Target, a BapA prefix-like domain-containing protein from the Acinetobacter calcoaceticus/baumannii complex: MVQVSLMANNASKNNTVDINVGQTKNIVVNPKEVAKIDINPEKISSITREGNSAIVHLKDGTEIVLENYFISENPQILFK

Starting nanobody (VHH): QVQLQESGGGLVQPGGSLRLSCIASGRTFGVWFIGWFRQVPGKERTFVSGINLLDGGTYYVNSVKGRFTISRDRAKNTVYLQMNSLKPEDTAVYYCAAKSFSRAYPYWGQGTQVTVSS

The two are predicted to dock like this:
Amino acid sequence: MVQVSLMANNASKNNTVDINVGQTKNIVVNPKEVAKIDINPEKISSITREGNSAIVHLKDGTEIVLENYFISENPQILFK
Amino acid sequence: QVQLQESGGGLVQPGGSLRLSCIASGRTFGVWFIGWFRQVPGKERTFVSGINLLDGGTYYVNSVKGRFTISRDRAKNTVYLQMNSLKPEDTAVYYCAAKSFSRAYPYWGQGTQVTVSS
Repeated sequence: MVQVSLMANNASKNNTVDINVGQTKNIVVNPKEVAKIDINPEKISSITREGNSAIVHLKDGTEIVLENYFISENPQILFK
Repeated sequence: QVQLQESGGGLVQPGGSLRLSCIASGRTFGVWFIGWFRQVPGKERTFVSGINLLDGGTYYVNSVKGRFTISRDRAKNTVYLQMNSLKPEDTAVYYCAAKSFSRAYPYWGQGTQVTVSS
């Protein structure tokens, strides 16, 4: 299981999403949000781009699709 | 485009075995992970097992560890799921999925029915 948090500078709370092993999960990144993926970076197979989305491919087959990542105001992915 | 053909499903008694096959064809450039998912009516597809084609790592959901074994035959572009000690709760449609770096959505096969019943 992988937890993804969407964090905004002005928000009092973060949205979080849990992703089960092997799932492909689409998460919309709003313009003022930054994504944190709560994993050790060693578990990443690759990070690729499709249109405006960043796709984080984990070694166990889990995929995290960060929609609108490349058009967000501060495109950045944080890890554990 | 990647095409997946599943085979090997069927009806077996509890304790029995089946071997599922997934043949990948087409433009498999960029395919890095092939996995098996299963689905019962009214529920989402859930992960069963997968193999990372880059490092050879194999992955299993806890409920099938020790009973199921995933493997591949590179010469035949085929991934196998050996299912031993089958239980009624393994009854589902089993889908092969191929994950490619070239797009966000996996390629899916048509599915093969596995039924474990007395």

The site spans several target strands, which present T24, S46, E50, H57, G61, E63 and V65, and the loops at V21–G22 and K59–D60. It is largely polar, with several acidic side chains. The nanobody meets it with all three CDRs, while framework residues F37 and F47 rest against the V21–G22 loop. Numbering is sequential along each chain and follows no antibody scheme.

Nothing here has been assayed: all structures and effects on binding are model predictions. Each trial modifies the parent, the best design so far, and substitutions are carried forward only where stated.

## Trial 1: D55Y and K99Q

The predicted outcome of D55Y in CDR2 with K99Q in CDR3 is a large loss of binding. In the parent, K99 hydrogen-bonds to target T24 and the backbone of G22 and G61, whereas D55 only grazes target K59. The variant cannot be placed reliably. A shorter, neutral glutamine may fail to bridge those groups, but neither substitution is isolated.

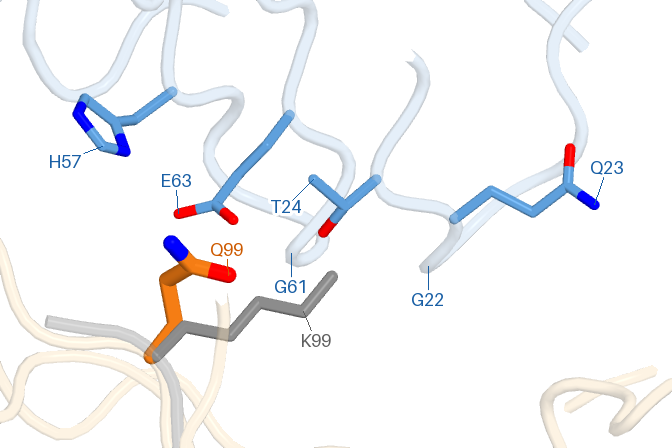
K99Q laid onto the parent's pose, with the old side chain gray, the new one orange and target residues including G22, T24, G61 and E63 blue. Here and below, any dashes link polar atoms that lie close in one sampled model; the text counts only contacts that most of the models share.

## Trial 2: W32Y and K99N

With W32Y in CDR1 and K99N, the computed binding outlook is strongly negative. The parent's W32 lies against target H57, L58, K59, G61 and E63, and the variant has no dependable pose. Removing the positive charge near target E63 is a plausible cause shared with trial 1, though both trials include another substitution.

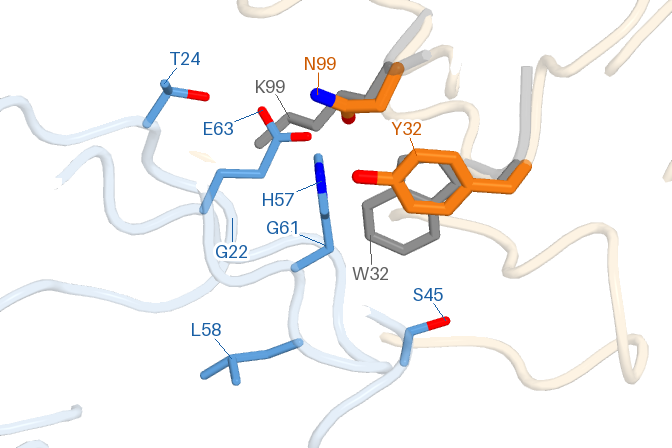
W32Y and K99N on the parent's pose, with target G22, T24, H57, G61 and E63.

## Trial 3: P106R

If P106R is introduced into CDR3, binding is expected to weaken sharply. P106 sits against target T24, and no convincing complex emerges with arginine. Proline restricts the backbone, so its contribution may include holding the loop in shape.

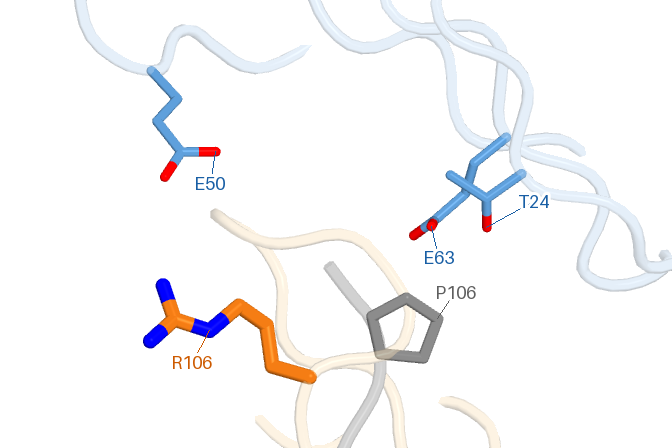
P106R beside target T24, E50 and E63.

## Trial 4: F33S and S100N

Of the parent and the variant with F33S and S100N, the better predicted binder is the parent, by far. F33 in CDR1 covers target D60 and G61, while S100 in CDR3 hardly reaches H57 and E63. Glycine leaves room for a ring to lie close to the backbone. Losing that fit could explain the variant's uncertain placement, although S100N may contribute.

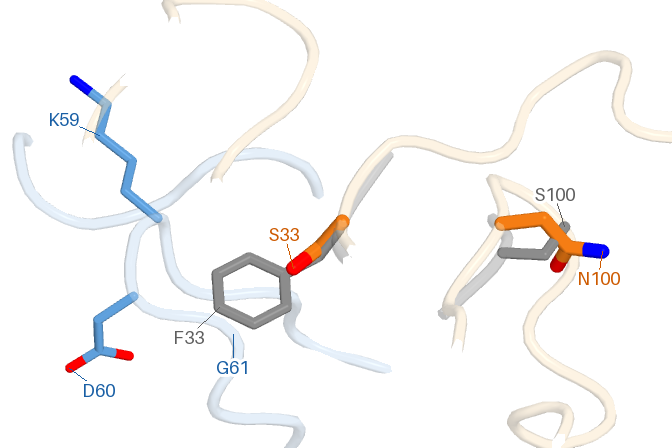
F33S and S100N on the parent's pose, with target K59, D60 and G61.

## Trial 5: K99R

Predicted binding after K99R is about unchanged, so the parent stays. Arginine preserves the hydrogen bonds to target G22, T24 and G61 and adds a salt bridge with E63. Meanwhile, binder W32 loses its contact with E63, which may offset the gain.

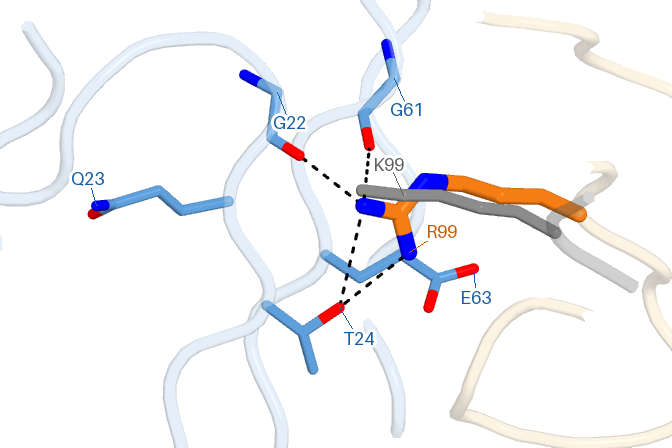
K99R among target G22, T24, G61 and E63.

## Trial 6: W32Q and Y59K

The modelled outcome of W32Q with Y59K in CDR2 is a large loss. Two aromatic contacts are replaced at once: W32 against the target's H57 region, and Y59 against target K59 and D60. Flexible polar chains may be poor replacements for flat rings, but there is no trustworthy pose to check.

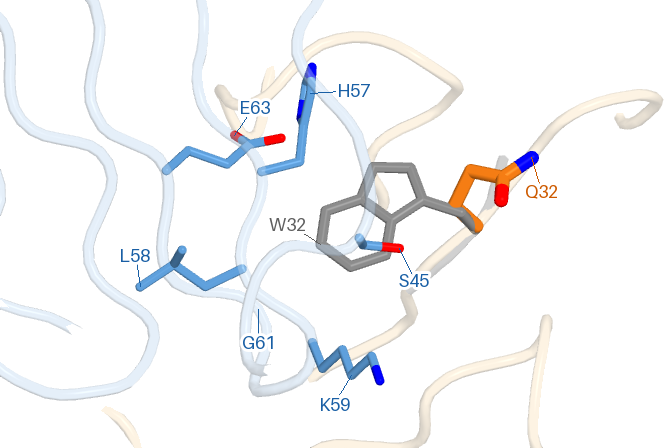
W32Q on the parent's pose, with target H57, L58, K59, G61 and E63.

## Trial 7: W32Y and F101Y

For W32Y with F101Y in CDR3, the predicted binding outlook is strongly positive, and the variant becomes the parent. Y32 covers less of the target than tryptophan, but stays against H57 and hydrogen-bonds to H57 and E63. Y101 retains the ring contacts with target S46 and H57, and both touches and hydrogen-bonds to S45.

Tyrosine seems to suit this polar patch by pairing a flat ring with a hydroxyl, although the credit cannot be divided. W32Y is evidently acceptable here, which points toward K99N as the problem in trial 2.

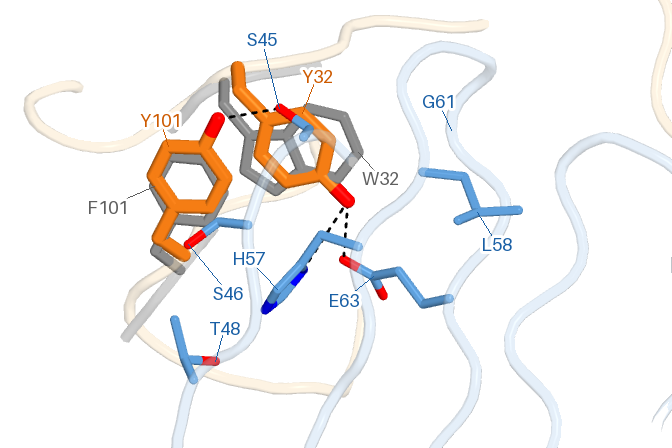
W32Y and F101Y with target S45, S46, H57 and E63.

## Trial 8: S100P and Y101L

If S100P and Y101L are introduced, binding is predicted to weaken. Position 100 remains marginal to the interface. L101 touches target H57 and makes backbone hydrogen bonds to T48 and H57, but gives up tyrosine's contacts with S45 and S46. Binder Y32 and N52 pick up target S45, while K99 loses its bond to T24. The new contacts apparently fall short of replacing the old.

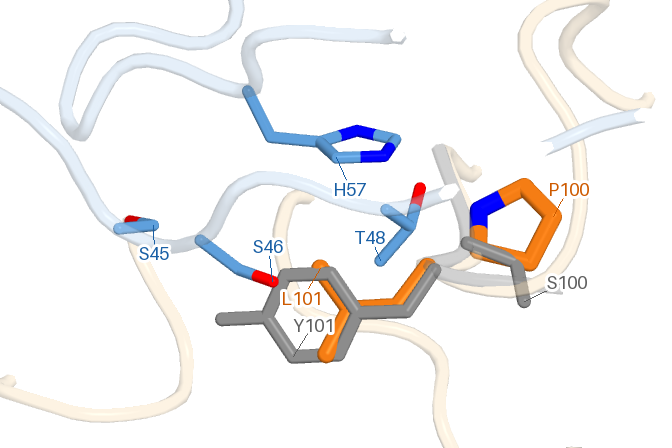
Y101L and S100P with target S45, S46, T48 and H57.

## Trial 9: D55S

Between the parent and the D55S variant, the prediction heavily favors the parent. D55 only brushes target K59, yet the variant has no reliable pose, so direct contacts do not explain the result. Charge attraction or CDR2 shape may matter, and D55Y may likewise have contributed in trial 1.

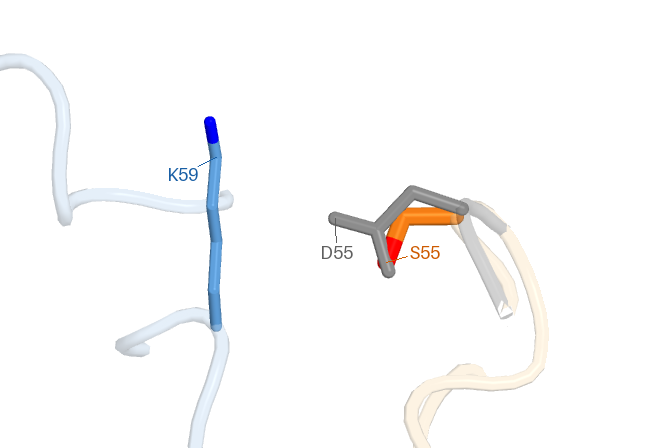
D55S on the parent's pose, near target K59.

## Trial 10: Y59W and A104H

Computed binding after Y59W and A104H is reduced. In CDR3, H104 keeps alanine's backbone hydrogen bond to target E50, adds another through its side chain, and contacts E50, I55 and V65. W59 stays on target D60 but loses K59. That loss may outweigh the additions, or histidine may carry a cost that its contacts do not show.

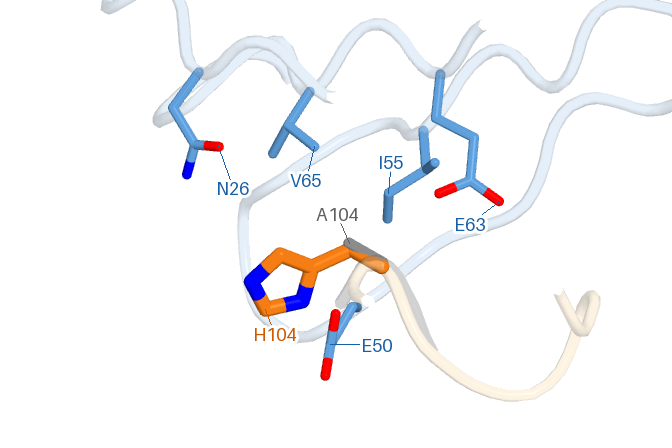
A104H with target E50, I55 and V65.

## Trial 11: Y59R and S100H

The predicted outcome of Y59R with S100H is a large loss, with no settled binding geometry. Arginine removes the ring lying on target K59 and D60, and histidine adds bulk where serine scarcely meets H57 and E63. Either could be responsible.

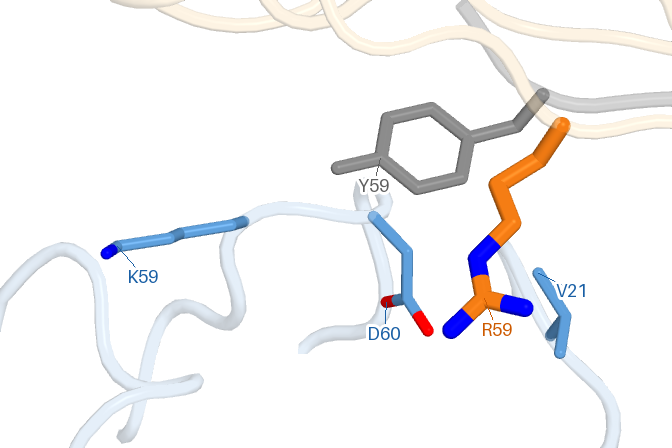
Y59R with target V21, K59 and D60.

## Trial 12: K99R

For K99R on the current parent, the modelled binding outlook is positive, and the substitution is carried forward. Arginine again keeps the hydrogen bonds to target G22, T24 and G61 and forms a salt bridge with E63. This time binder Y105 also gains a backbone hydrogen bond to E63.

The same substitution is neutral in trial 5, before the tyrosines at 32 and 101. One reading is that the smaller Y32 lets arginine engage E63 without competing with tryptophan.

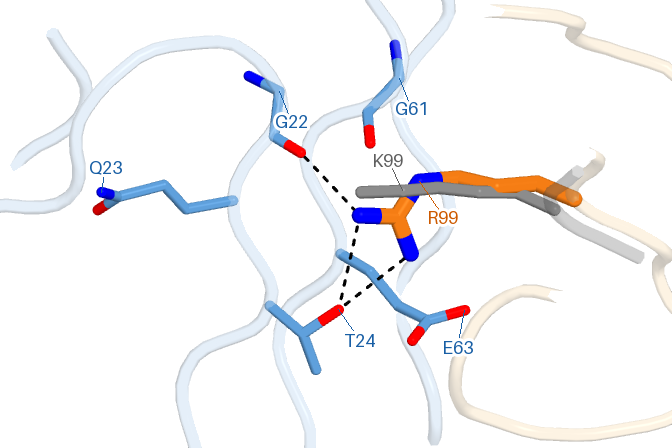
K99R with target G22, Q23, T24, G61 and E63.

## Trial 13: Y101W and A104K

If Y101W and A104K are introduced, binding is expected to weaken greatly. Tryptophan lacks the hydroxyl that Y101 offers target S45, and lysine puts a long chain where A104 fits against I55 and bonds through its backbone to E50. Crowding is possible at either position, but the pose is too uncertain to tell.

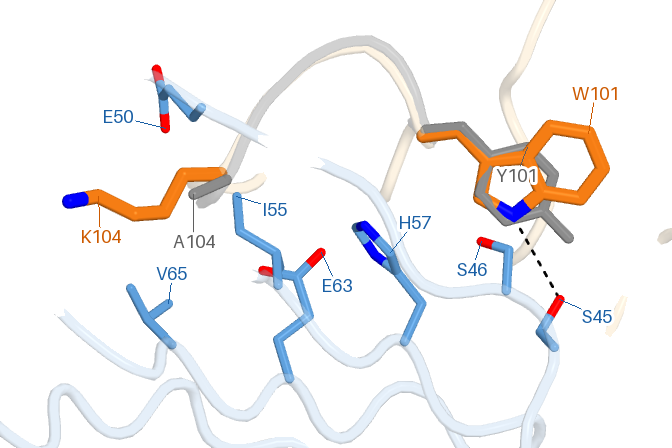
Y101W and A104K with target S45, S46, E50, I55 and H57.

## Trial 14: A104V and P106V

Of the parent and the variant with A104V and P106V, the parent is much the better predicted binder. A104 contacts target E50 and I55, while P106 now only skims T24. Valine adds branching at one position and frees the backbone at the other, so the lack of a credible complex may reflect an altered CDR3 shape.

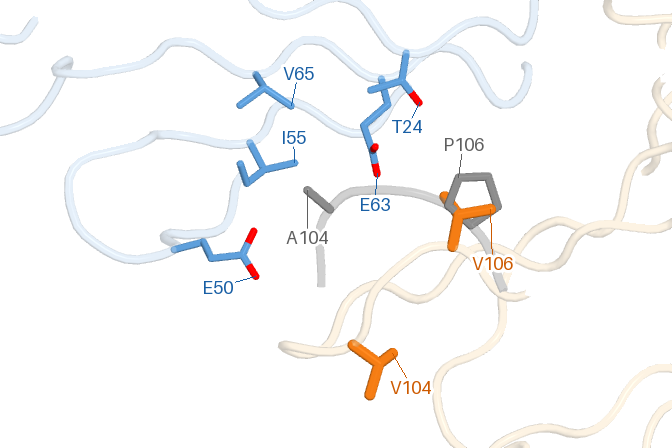
A104V and P106V on the parent's pose, with target T24, E50 and I55.

## Trial 15: Y32W and Y105K

Predicted binding after Y32W and Y105K is greatly reduced, with no dependable pose. In the parent, Y32 hydrogen-bonds to target H57, while Y105 in CDR3 rests on T24 and bonds to N26 and, through its backbone, E63. The starting design accommodates W32, which casts suspicion on Y105K, although tryptophan may also undo part of the earlier gain.

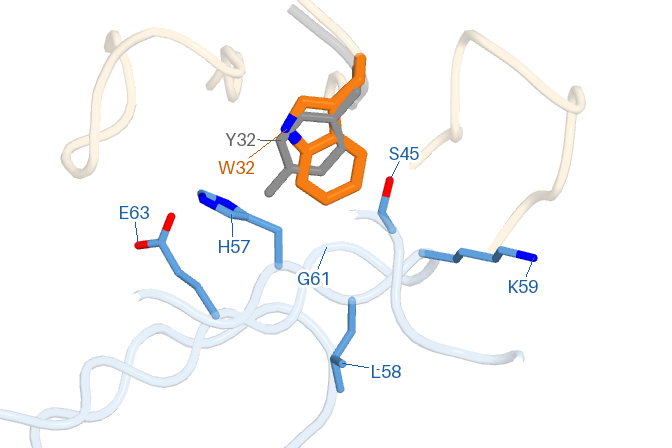
Y32W on the parent's pose, with target S45, H57 and E63.

## Trial 16: Y59W and P106E

The computed outcome of Y59W with P106E is a large loss. The parent's Y59 lies on target K59 and D60, and P106 is at the fringe of T24. W59 is compatible with a defined complex in trial 10, whereas this variant has none. P106E is thus the likelier cause, perhaps again through loss of proline's rigidity.

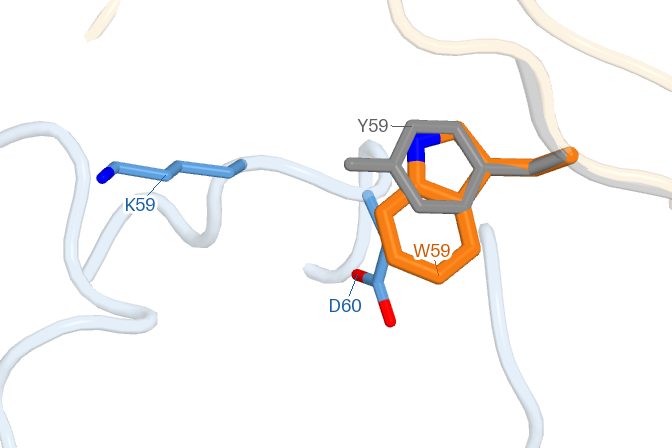
Y59W on the parent's pose, with target K59 and D60.

## Trial 17: Y32G and Y105L

With Y32G and Y105L, the predicted binding outlook is strongly negative. Glycine removes the side chain that engages target H57, and leucine cannot reproduce Y105's hydrogen bond to N26. The variant cannot be positioned with confidence, and the two effects are not separable.

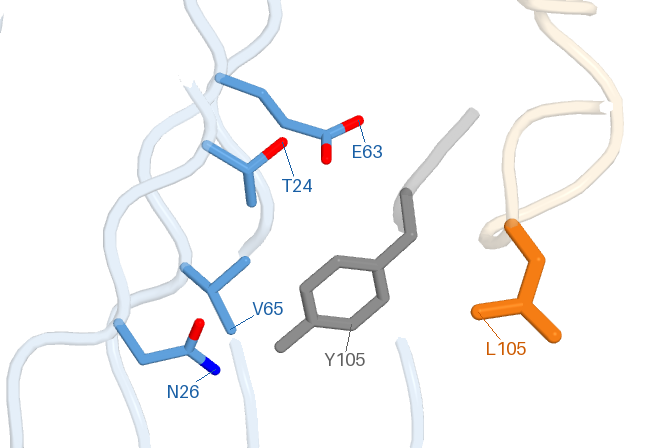
Y105L on the parent's pose, with target T24, N26 and E63.

## Trial 18: Y32V

If Y32V is introduced, modelled binding weakens severely. Valine has neither the ring nor the hydroxyl that tyrosine presents to target H57, and no reliable pose results. This single substitution suggests that a small hydrophobic side chain is insufficient here.

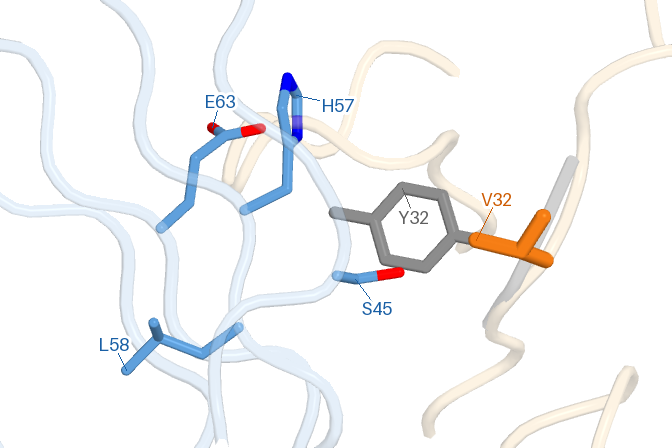
Y32V on the parent's pose, with target S45, H57, L58 and E63.

## Trial 19: F33E

Between the parent and the F33E variant, the better predicted binder is the parent, by a wide margin. Glutamate replaces the ring over target D60 and G61 with a negative charge. The variant has no clear placement, plausibly because of lost packing and repulsion from D60.

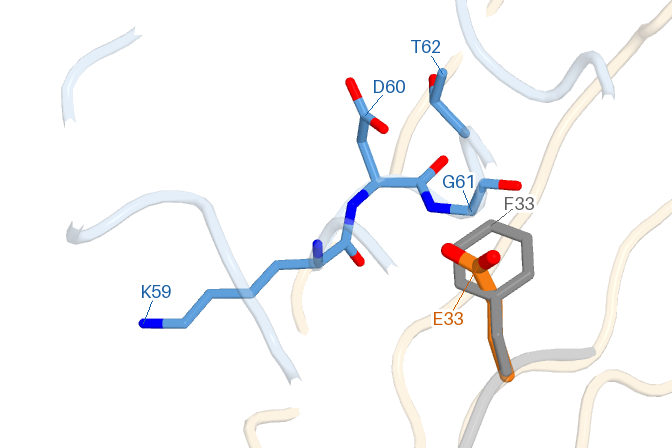
F33E on the parent's pose, with target K59, D60, G61 and T62.

## What the target wants

The best design carries W32Y, K99R and F101Y. It is predicted to bind far better than the start, and its interface is modelled with confidence.

Final sequence: QVQLQESGGGLVQPGGSLRLSCIASGRTFGVYFIGWFRQVPGKERTFVSGINLLDGGTYYVNSVKGRFTISRDRAKNTVYLQMNSLKPEDTAVYYCAARSYSRAYPYWGQGTQVTVSS

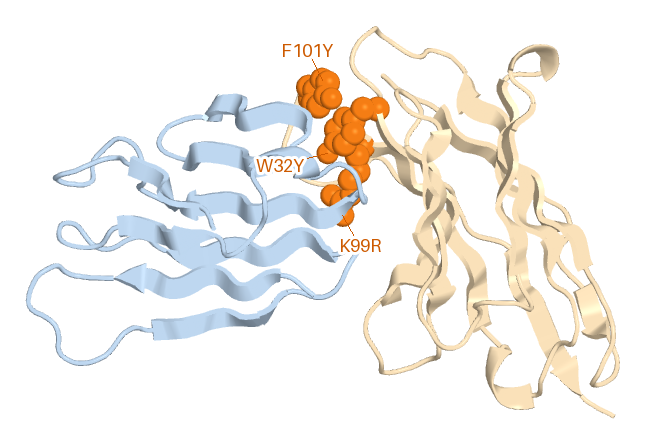
The whole final complex, with the target pale blue, the binder pale orange and the side chains changed by W32Y, K99R and F101Y as orange spheres.

The predictions favor tyrosines at binder positions 32 and 101, supplying rings against target H57 and hydrogen bonds to H57 and S45. At 99 they favor a long, positive side chain that reaches target T24 and the backbone of G22 and G61. Arginine, with its salt bridge to E63, is preferred once both tyrosines are present.

They also favor keeping F33 over target D60 and G61, Y59 against K59 and D60, a small A104 beside E50 and I55, and Y105 at T24 and N26. The evidence for 59, 104 and 105 comes only from paired substitutions. Binder F37, F47 and N52 contact the target loops but are untested.

The changes to avoid, on these predictions, are removing the interface rings, shortening and neutralizing position 99, and placing an acid at 33. Binder D55 and P106 are also best retained: both make little contact, yet a single substitution at either brings a large predicted loss.